# A nanobody against a polyhydroxyalkanoic acid system protein

The target is a polyhydroxyalkanoic acid system protein from Planctomycetia, or possibly one domain of it.

Target sequence: MPGFLTAVDHSLGQAEAQARVSTFLDQVQKQYQDMVSSWSGEWEENELNFELIAMNMKVTGVLEVTEDAVLVGGKIPFAMMMFKGRMENTMREELRKLLA

Starting nanobody, numbered sequentially like the target: EVQLQASGGGLVQAGGSLRLSCAASGSFVSIAAGAWYRQSPGKERELVAKSYGESAKYADSVKGRFTISNDAAKNTVDLQMNSLKPEDTAVYYCNAAVFFERNGRIYAPYVWGQGTQVTVSS

Structure prediction before any mutation:
């Protein structure tokens, strides 16, 4: 199935980066309410398994926070393949702002 | 169950080039971020290059000569090694985050590949 992958480096260390990511994700549905209708995620240590519903389509994946990077990857519906690049760019830009 | 296979090593004269490739094996896998390390006899394994998608970091000793890249079509993390020197002689190892799905859940463990020998003769 089609997938997406992005990574953003940071200099915060794992603990600070993970705290920022977790705080941001607590508000992602509110902040992006025009695009995201639901969001859920479950952390296991430094890995977050997530599911979001955007534009009535399900995106699932994993986010991993390390000492020097955040990696995000997952599956998108085939119908969203034309938006893969924009989605990856948006995720990357949001993560860059968050981790700066 | 998820494995990385490193390949492309060999013997080359100083000034030559080699391309190392690190491939993930298994159904429904993708490499997200990858790194190449090397180890000479009697020394500790050291980072050579690490990719973060858009950006990469390199050991000072290889900057300008080595380039790390991801090939999504082949599902590999490659290391292009140019202007090789005898001091680059080592076993090279890849380490990468490998995304895979099992029972509806997605995992991204960091996995080590087997080493591939690079020998640079003067």
């Amino acid at each position: 199935m089609p997938g997406f992958l992005t990574a953003v480096d940071h200099s915060l260390g794992q603990a600070e980066a993970q705290a920022r990511v977790s705080t941001f994700l607590d508000q992602v549905q509110k902040q992006y309410q025009d695009m995201v209708s639901s969001w859920s995620g479950e952390w296991e240590e430094n890995e977050l398994n997530f599911e979001l519903i955007a534009m009535n389509m399900k995106v699932t994946g994993v986010l991993e926070v390390t000492e020097d990077a955040v990696l995000v990857g997952g599956k998108i519906p085939f119908a969203m393949m034309m938006f893969k690049g924009r989605m990856e760019n948006t995720m990357r830009e949001e993560l860059r702002k968050l981790l700066a | 169950e998820v494995q990385l296979q490193a390949s492309g090593g060999g013997l080359v004269q100083a000034g030559g080039s080699l391309r190392l490739s690190c491939a993930a094996s298994g159904s429904f896998v993708s490499i997200a971020a990858g790194a190449w390390y090397r180890q000479s006899p009697g020394k500790e394994r050291e980072l050579v290059a690490k990719s973060y998608g858009e950006s990469a970091k390199y050991a000072d000793s290889v900057k300008g000569r080595f380039t790390i890249s991801n090939d999504a079509a082949k599902n590999t993390v490659d290391l292009q090694m140019n202007s090789l020197k005898p001091e680059d002689t080592a076993v090279y190892y890849c380490n990468a985050a490998v995304f895979f799905e099992r029972n509806g859940r997605i995992y991204a463990p960091y996995v080590w590949g087997q080493g591939t020998q690079v020998t640079v003769s003067s």

All structures and outcomes here are computed predictions rather than measurements, and real binding may differ.

## F28S/Y110H

In the starting binder, Phe28 of CDR1 rests against the target's Met1 and Lys75, and Tyr110 of CDR3 against its Leu71. When F28S/Y110H is modeled, the complex is stabilized, and this design becomes the template for the next round.

Ser28 forms a backbone-to-backbone hydrogen bond with the target's Met1, while His110 gives up Leu71 for a hydrogen bond to Glu64. These polar contacts may outweigh the lost aromatic packing, though neither swap can be credited alone.

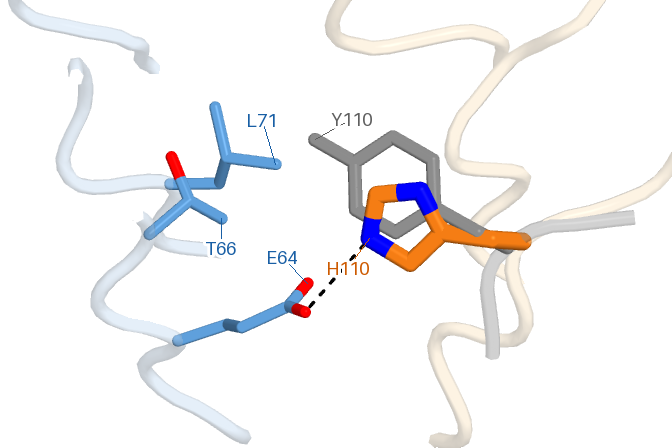
Y110H near the target's Glu64, Thr66 and Leu71, with the old side chain gray, the new one orange and target residues blue. Only one of the repeated predictions is pictured each time, with dashes for its possible hydrogen bonds; the description keeps to bonds found in a majority of the models.

## S28K/E101W

The template's Ser28 hydrogen-bonds to the target's Met1, and Glu101 in CDR3 forms a salt bridge with its Lys75. S28K/E101W appears to impair predicted binding severely, so the template stands.

Lys28 only grazes Met1, and Trp101 lies against the target's Met1, Gly74 and Lys75. Both polar links are gone, and a bulky indole is probably a poor replacement.

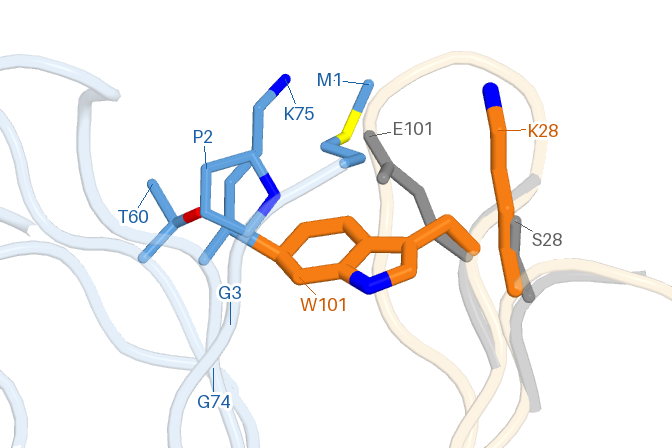
E101W and S28K near the target's Met1, Gly74 and Lys75.

## A108L

Ala108 in CDR3 hardly reaches the target's Glu47, Val62 and Glu64. If the binder takes on A108L, its predicted engagement is enhanced, and the swap joins the template.

Leu108 packs against the target's Val62 and Leu71, while the binder's Phe99 leaves those two for Gly74. The longer side chain likely covers a hydrophobic patch on the target's strands that a methyl group cannot.

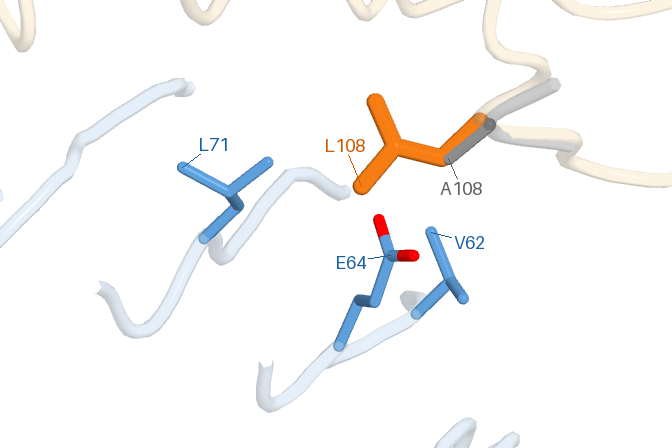
A108L beside the target's Val62, Glu64 and Leu71.

## L108P

The binder's Leu108 spans the target's Val62 and Leu71. When L108P is modeled, the complex is destabilized, and leucine stays.

Pro108 touches the target's Glu47 and Val62 but not Leu71. The binder's Phe99 returns to Val62 and Leu71, evidently without making up the loss. Proline's compact ring probably lacks the reach, and it may also constrain the loop.

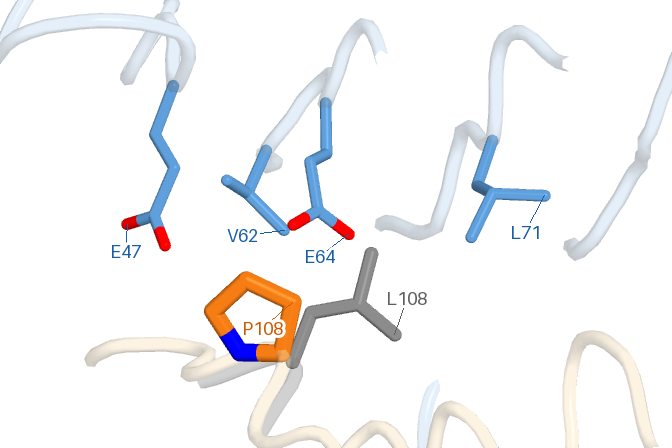
L108P among the target's Glu47, Val62, Glu64 and Leu71.

## I106R/H110N

In CDR3, Ile106 lies against the target's Val62, Gly74 and Lys75, and His110 hydrogen-bonds to its Glu64. I106R/H110N is predicted to impair binding heavily and is discarded.

Arg106 gains hydrogen bonds to the target's Asn49 and runs along Thr60, Gly61 and Val62, leaving Gly74 and Lys75. Asn110 scarcely meets Glu64. The cost could come from placing a charge on a largely nonpolar spot, from losing the Glu64 bond, or from both.

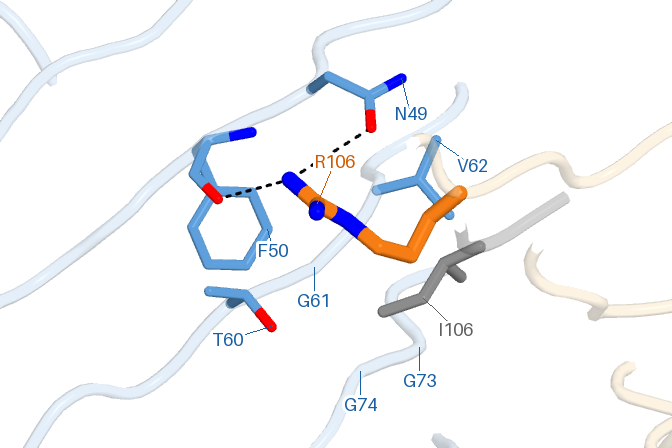
I106R near the target's Asn49, Thr60, Gly61 and Val62.

## V29A/I106V

The binder's Val29 in CDR1 has no lasting contact with the target, whereas Ile106 touches the target's Val62, Gly74 and Lys75. With V29A/I106V, the binder is expected to engage more strongly, and both swaps enter the template.

Ala29 also stays clear of the target. Val106 sits against the target's Gly61, Val62 and Lys75, and the binder's Phe99 adds contacts with Pro2 and Val62. A smaller hydrophobe may let CDR3 settle more closely, but an indirect effect of Ala29 is also possible.

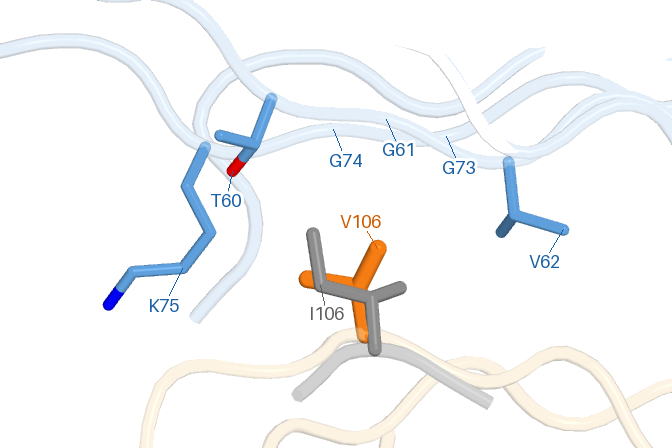
I106V beside the target's Gly61, Val62 and Lys75.

## S55T/H110Y

Ser55 in CDR2 hydrogen-bonds to the target's Asp9, as the binder's His110 does to Glu64. When S55T/H110Y is modeled, the stability of the complex is essentially unaffected, and the template is kept.

Thr55 retains a hydroxyl and the bond to Asp9. Tyr110 loses the hydrogen bond but packs against the target's Glu64 and Leu71, perhaps an even trade. This cautions against attributing the first round's gain to histidine alone.

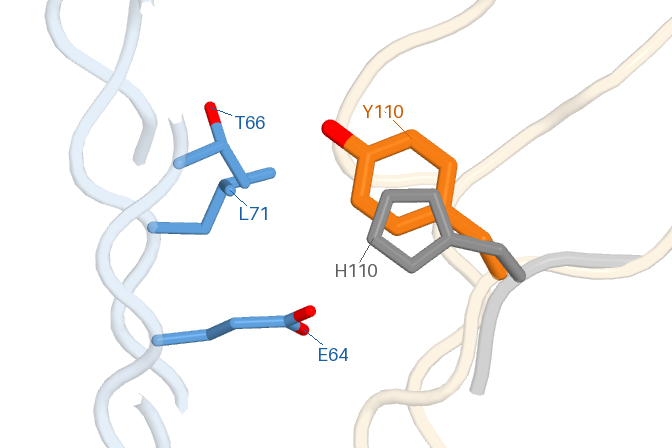
H110Y near the target's Glu64, Thr66 and Leu71.

## S30K/F99Y

Ser30 in CDR1 touches the target's Pro2, and Phe99 in CDR3 nestles among its Pro2, Leu5, Val62, Gly73 and Gly74. S30K/F99Y appears to have no real effect on predicted binding and is not adopted.

Lys30 still touches Pro2. Tyr99 keeps all its partners except Val62 and hydrogen-bonds to the backbone of Gly74, while the binder's Glu101 loses its salt bridge to the target's Lys75. Gains and losses may cancel.

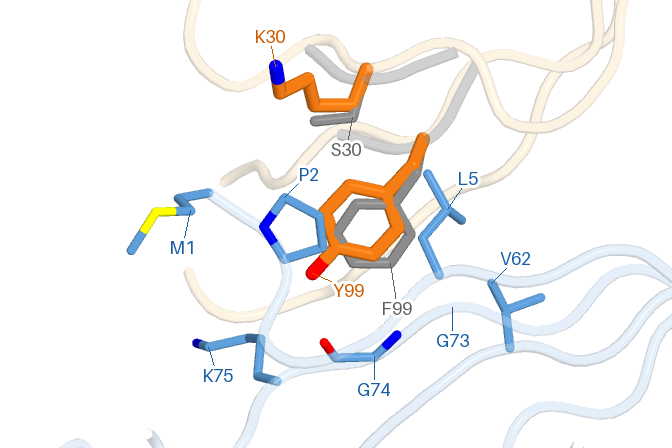
F99Y and S30K near the target's Pro2, Leu5, Val62 and Gly74.

## F100Y

Phe100 in CDR3 makes no persistent contact with the target. If the binder takes on F100Y, its predicted engagement is preserved, and the template is unchanged.

Tyr100 likewise stays off the interface, so its hydroxyl presumably has nothing on the target to bond with.

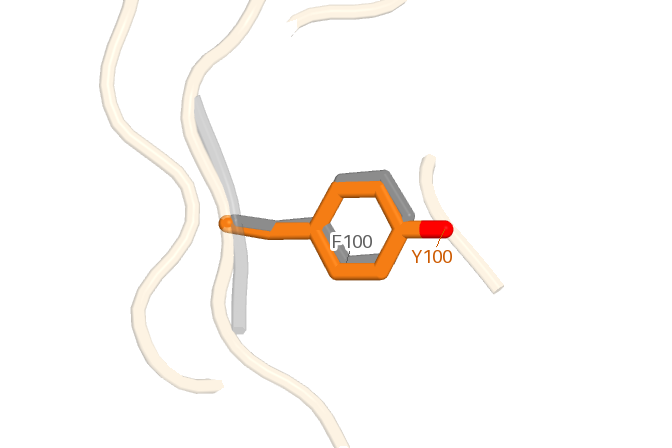
F100Y, with no target residue close enough to be drawn.

## F99L

The ring of the binder's Phe99 touches the target's Pro2, Leu5, Val62, Gly73 and Gly74. When F99L is modeled, the complex is about as stable as before, and phenylalanine remains.

Leu99 holds only Leu5 and Gly73. Meanwhile the binder's Ala33 meets the target's Leu71, and Val106 shifts from Val62 to Gly74. Nonpolar cover over Leu5 and Gly73 may matter more than an aromatic ring.

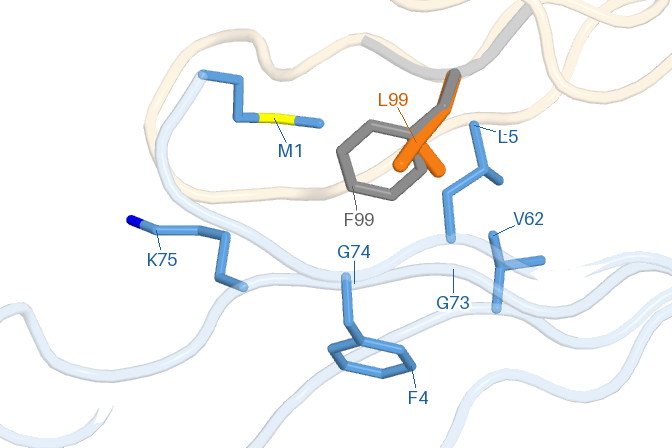
F99L near the target's Leu5, Val62, Gly73 and Gly74.

## S55N

The binder's Ser55 forms a hydrogen bond with the target's Asp9. S55N appears to leave predicted binding much as it is, so serine is retained.

Asn55 keeps the bond and adds some packing against Asp9. A small hydrogen-bond donor, whether hydroxyl or amide, seems sufficient for this carboxylate.

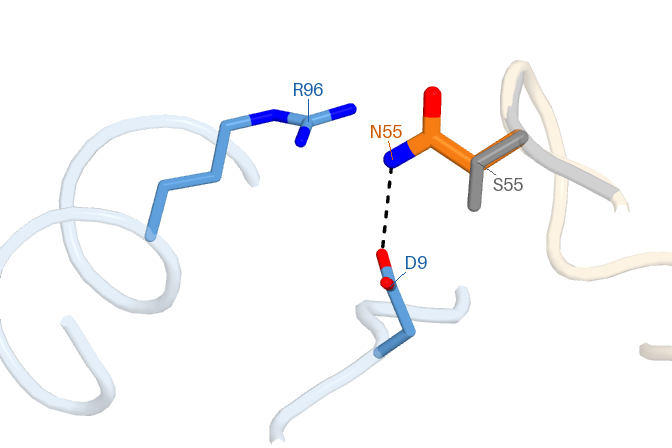
S55N near the target's Asp9 and Arg96.

## E54K/L108I

Glu54 in CDR2 forms a salt bridge with Arg96 on a target helix, and the binder's Leu108 covers the target's Val62 and Leu71. If the binder takes on E54K/L108I, its engagement is predicted to suffer, and the pair is dropped.

Ile108 keeps both hydrophobic partners. Lys54 loses the salt bridge and brings a positive charge against the target's Arg92. Charge reversal is the likelier cause, although isoleucine's different branching could contribute.

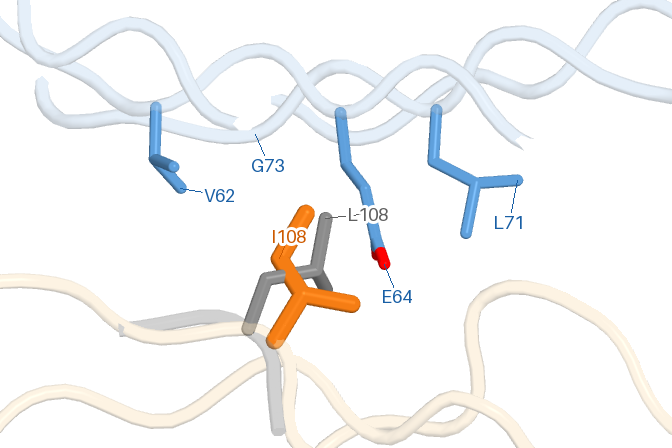
L108I beside the target's Val62, Glu64 and Leu71.

## E101Y

The binder's Glu101 both packs against the target's Lys75 and pairs with its charge. When E101Y is modeled, the complex is destabilized, and glutamate stays.

Tyr101 still lies against Lys75, but the salt bridge disappears, as does the contact between the binder's Val106 and that lysine. A rigid ring may fit poorly here, in keeping with the earlier tryptophan variant.

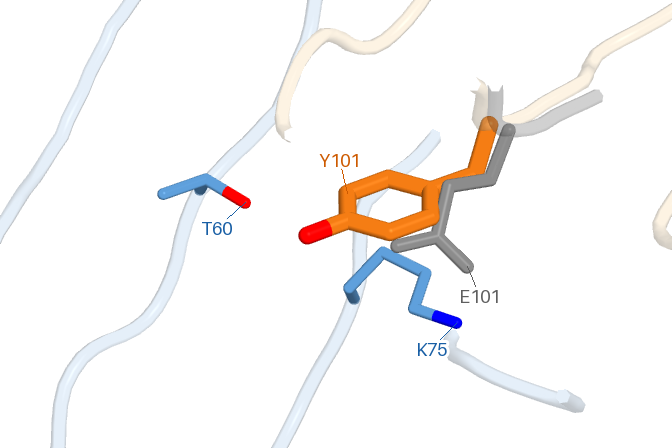
E101Y near the target's Thr60 and Lys75.

## F99Q

The template's Phe99 covers the target's Leu5 and Gly73 and extends to Pro2, Val62 and Gly74. F99Q appears to weaken predicted binding and is set aside.

Gln99 keeps Leu5 and Gly73, as leucine does, and hydrogen-bonds to the Gly74 backbone, as tyrosine does. Since both of those are tolerated, the likely problem is that a polar amide offers too little hydrophobic surface for this site.

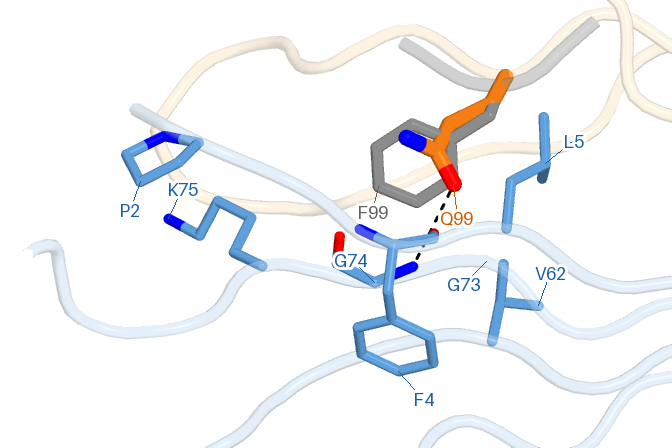
F99Q among the target's Leu5, Val62, Gly73 and Gly74.

## S28G

In the current template, Ser28 of CDR1 only brushes the target's Met1. If the binder takes on S28G, its engagement is expected to be preserved, and the template carries on unaltered.

Gly28 is just as marginal a contact, suggesting that the serine side chain contributes little by this stage.

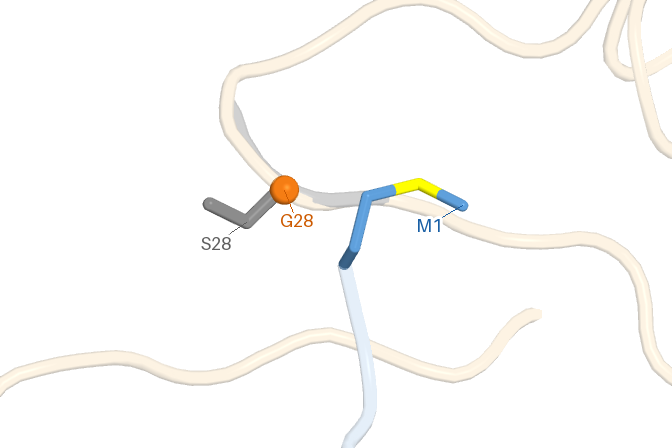
S28G near the target's Met1.

## Y52I/E101K

Tyr52 in CDR2 rests on the target's Asp9, Asp68 and Ala69 and hydrogen-bonds to Asp68, while the binder's Glu101 pairs with Lys75. When Y52I/E101K is modeled, the complex is largely unaffected, and neither swap is kept.

Ile52 loses the hydrogen bond but extends its packing to the target's Ala7 and Val8. Lys101 lies against Lys75 despite their like charges, and the binder's Gly104 gains a backbone hydrogen bond to that residue, while Leu108 loses the target's Val62. The new contacts may offset the losses, so the salt bridge seems replaceable, at least in this combination.

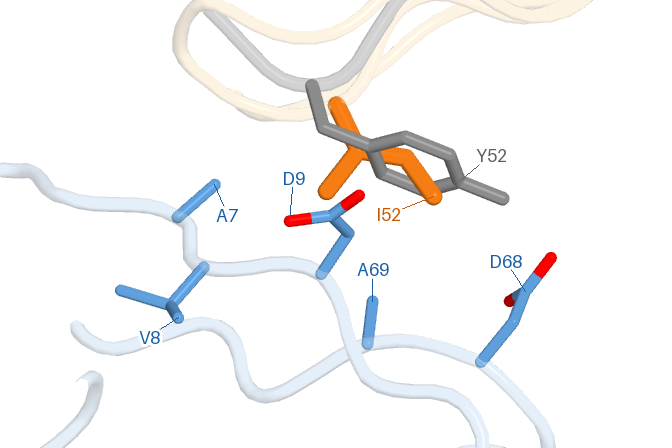
Y52I near the target's Ala7, Val8, Asp9, Asp68 and Ala69.

## The resulting design

The best design carries F28S/V29A/I106V/A108L/Y110H. It is predicted to bind far better than the starting nanobody, with moderate confidence in the modeled interface.

Final sequence: EVQLQASGGGLVQAGGSLRLSCAASGSSASIAAGAWYRQSPGKERELVAKSYGESAKYADSVKGRFTISNDAAKNTVDLQMNSLKPEDTAVYYCNAAVFFERNGRVYLPHVWGQGTQVTVSS

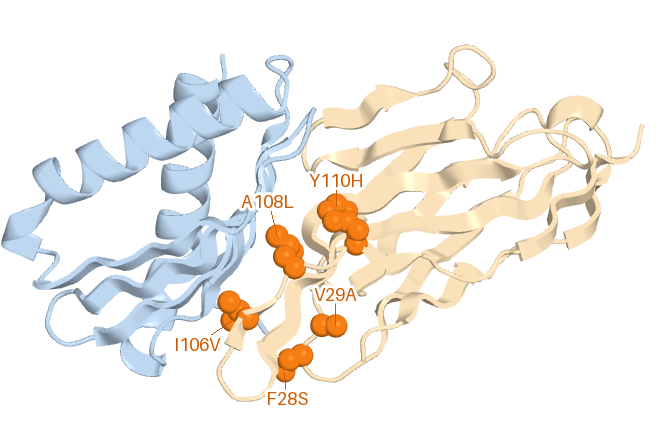
The whole final complex, with the target pale blue, the binder pale orange and side chains that differ from the start as orange spheres.

## What this target asks of a binder

The predictions favor hydrophobic CDR3 side chains over the target's Leu5, Val62, Leu71 and Gly73. Binder position 99 accepts phenylalanine, leucine or tyrosine, and valine suits 106, although it is tested only alongside V29A. Leucine at 108, spanning Val62 and Leu71, gives the only gain traced to a single swap.

Around this core, the favored binder complements the target's charges: Lys50 pairs with Asp68, Glu54 with Arg96 and Glu101 with Lys75, though the last pairing seems dispensable in some settings. Tyr52 bonds to the target's Asp68, a small donor at 55 to Asp9, and His110 to Glu64, where tyrosine also appears acceptable. Position 100 and a small residue at 28 seem to contribute little directly.

The predictions disfavor glutamine at binder position 99, alanine or proline at 108, and aromatic bulk at 101. Lysine at 28 or 54, arginine at 106, isoleucine at 108 and asparagine at 110 occur only in unfavorable pairs, so their individual costs are uncertain. Of these, a positive charge at 54, facing the target's Arg92 and Arg96, has the clearest chemical case against it.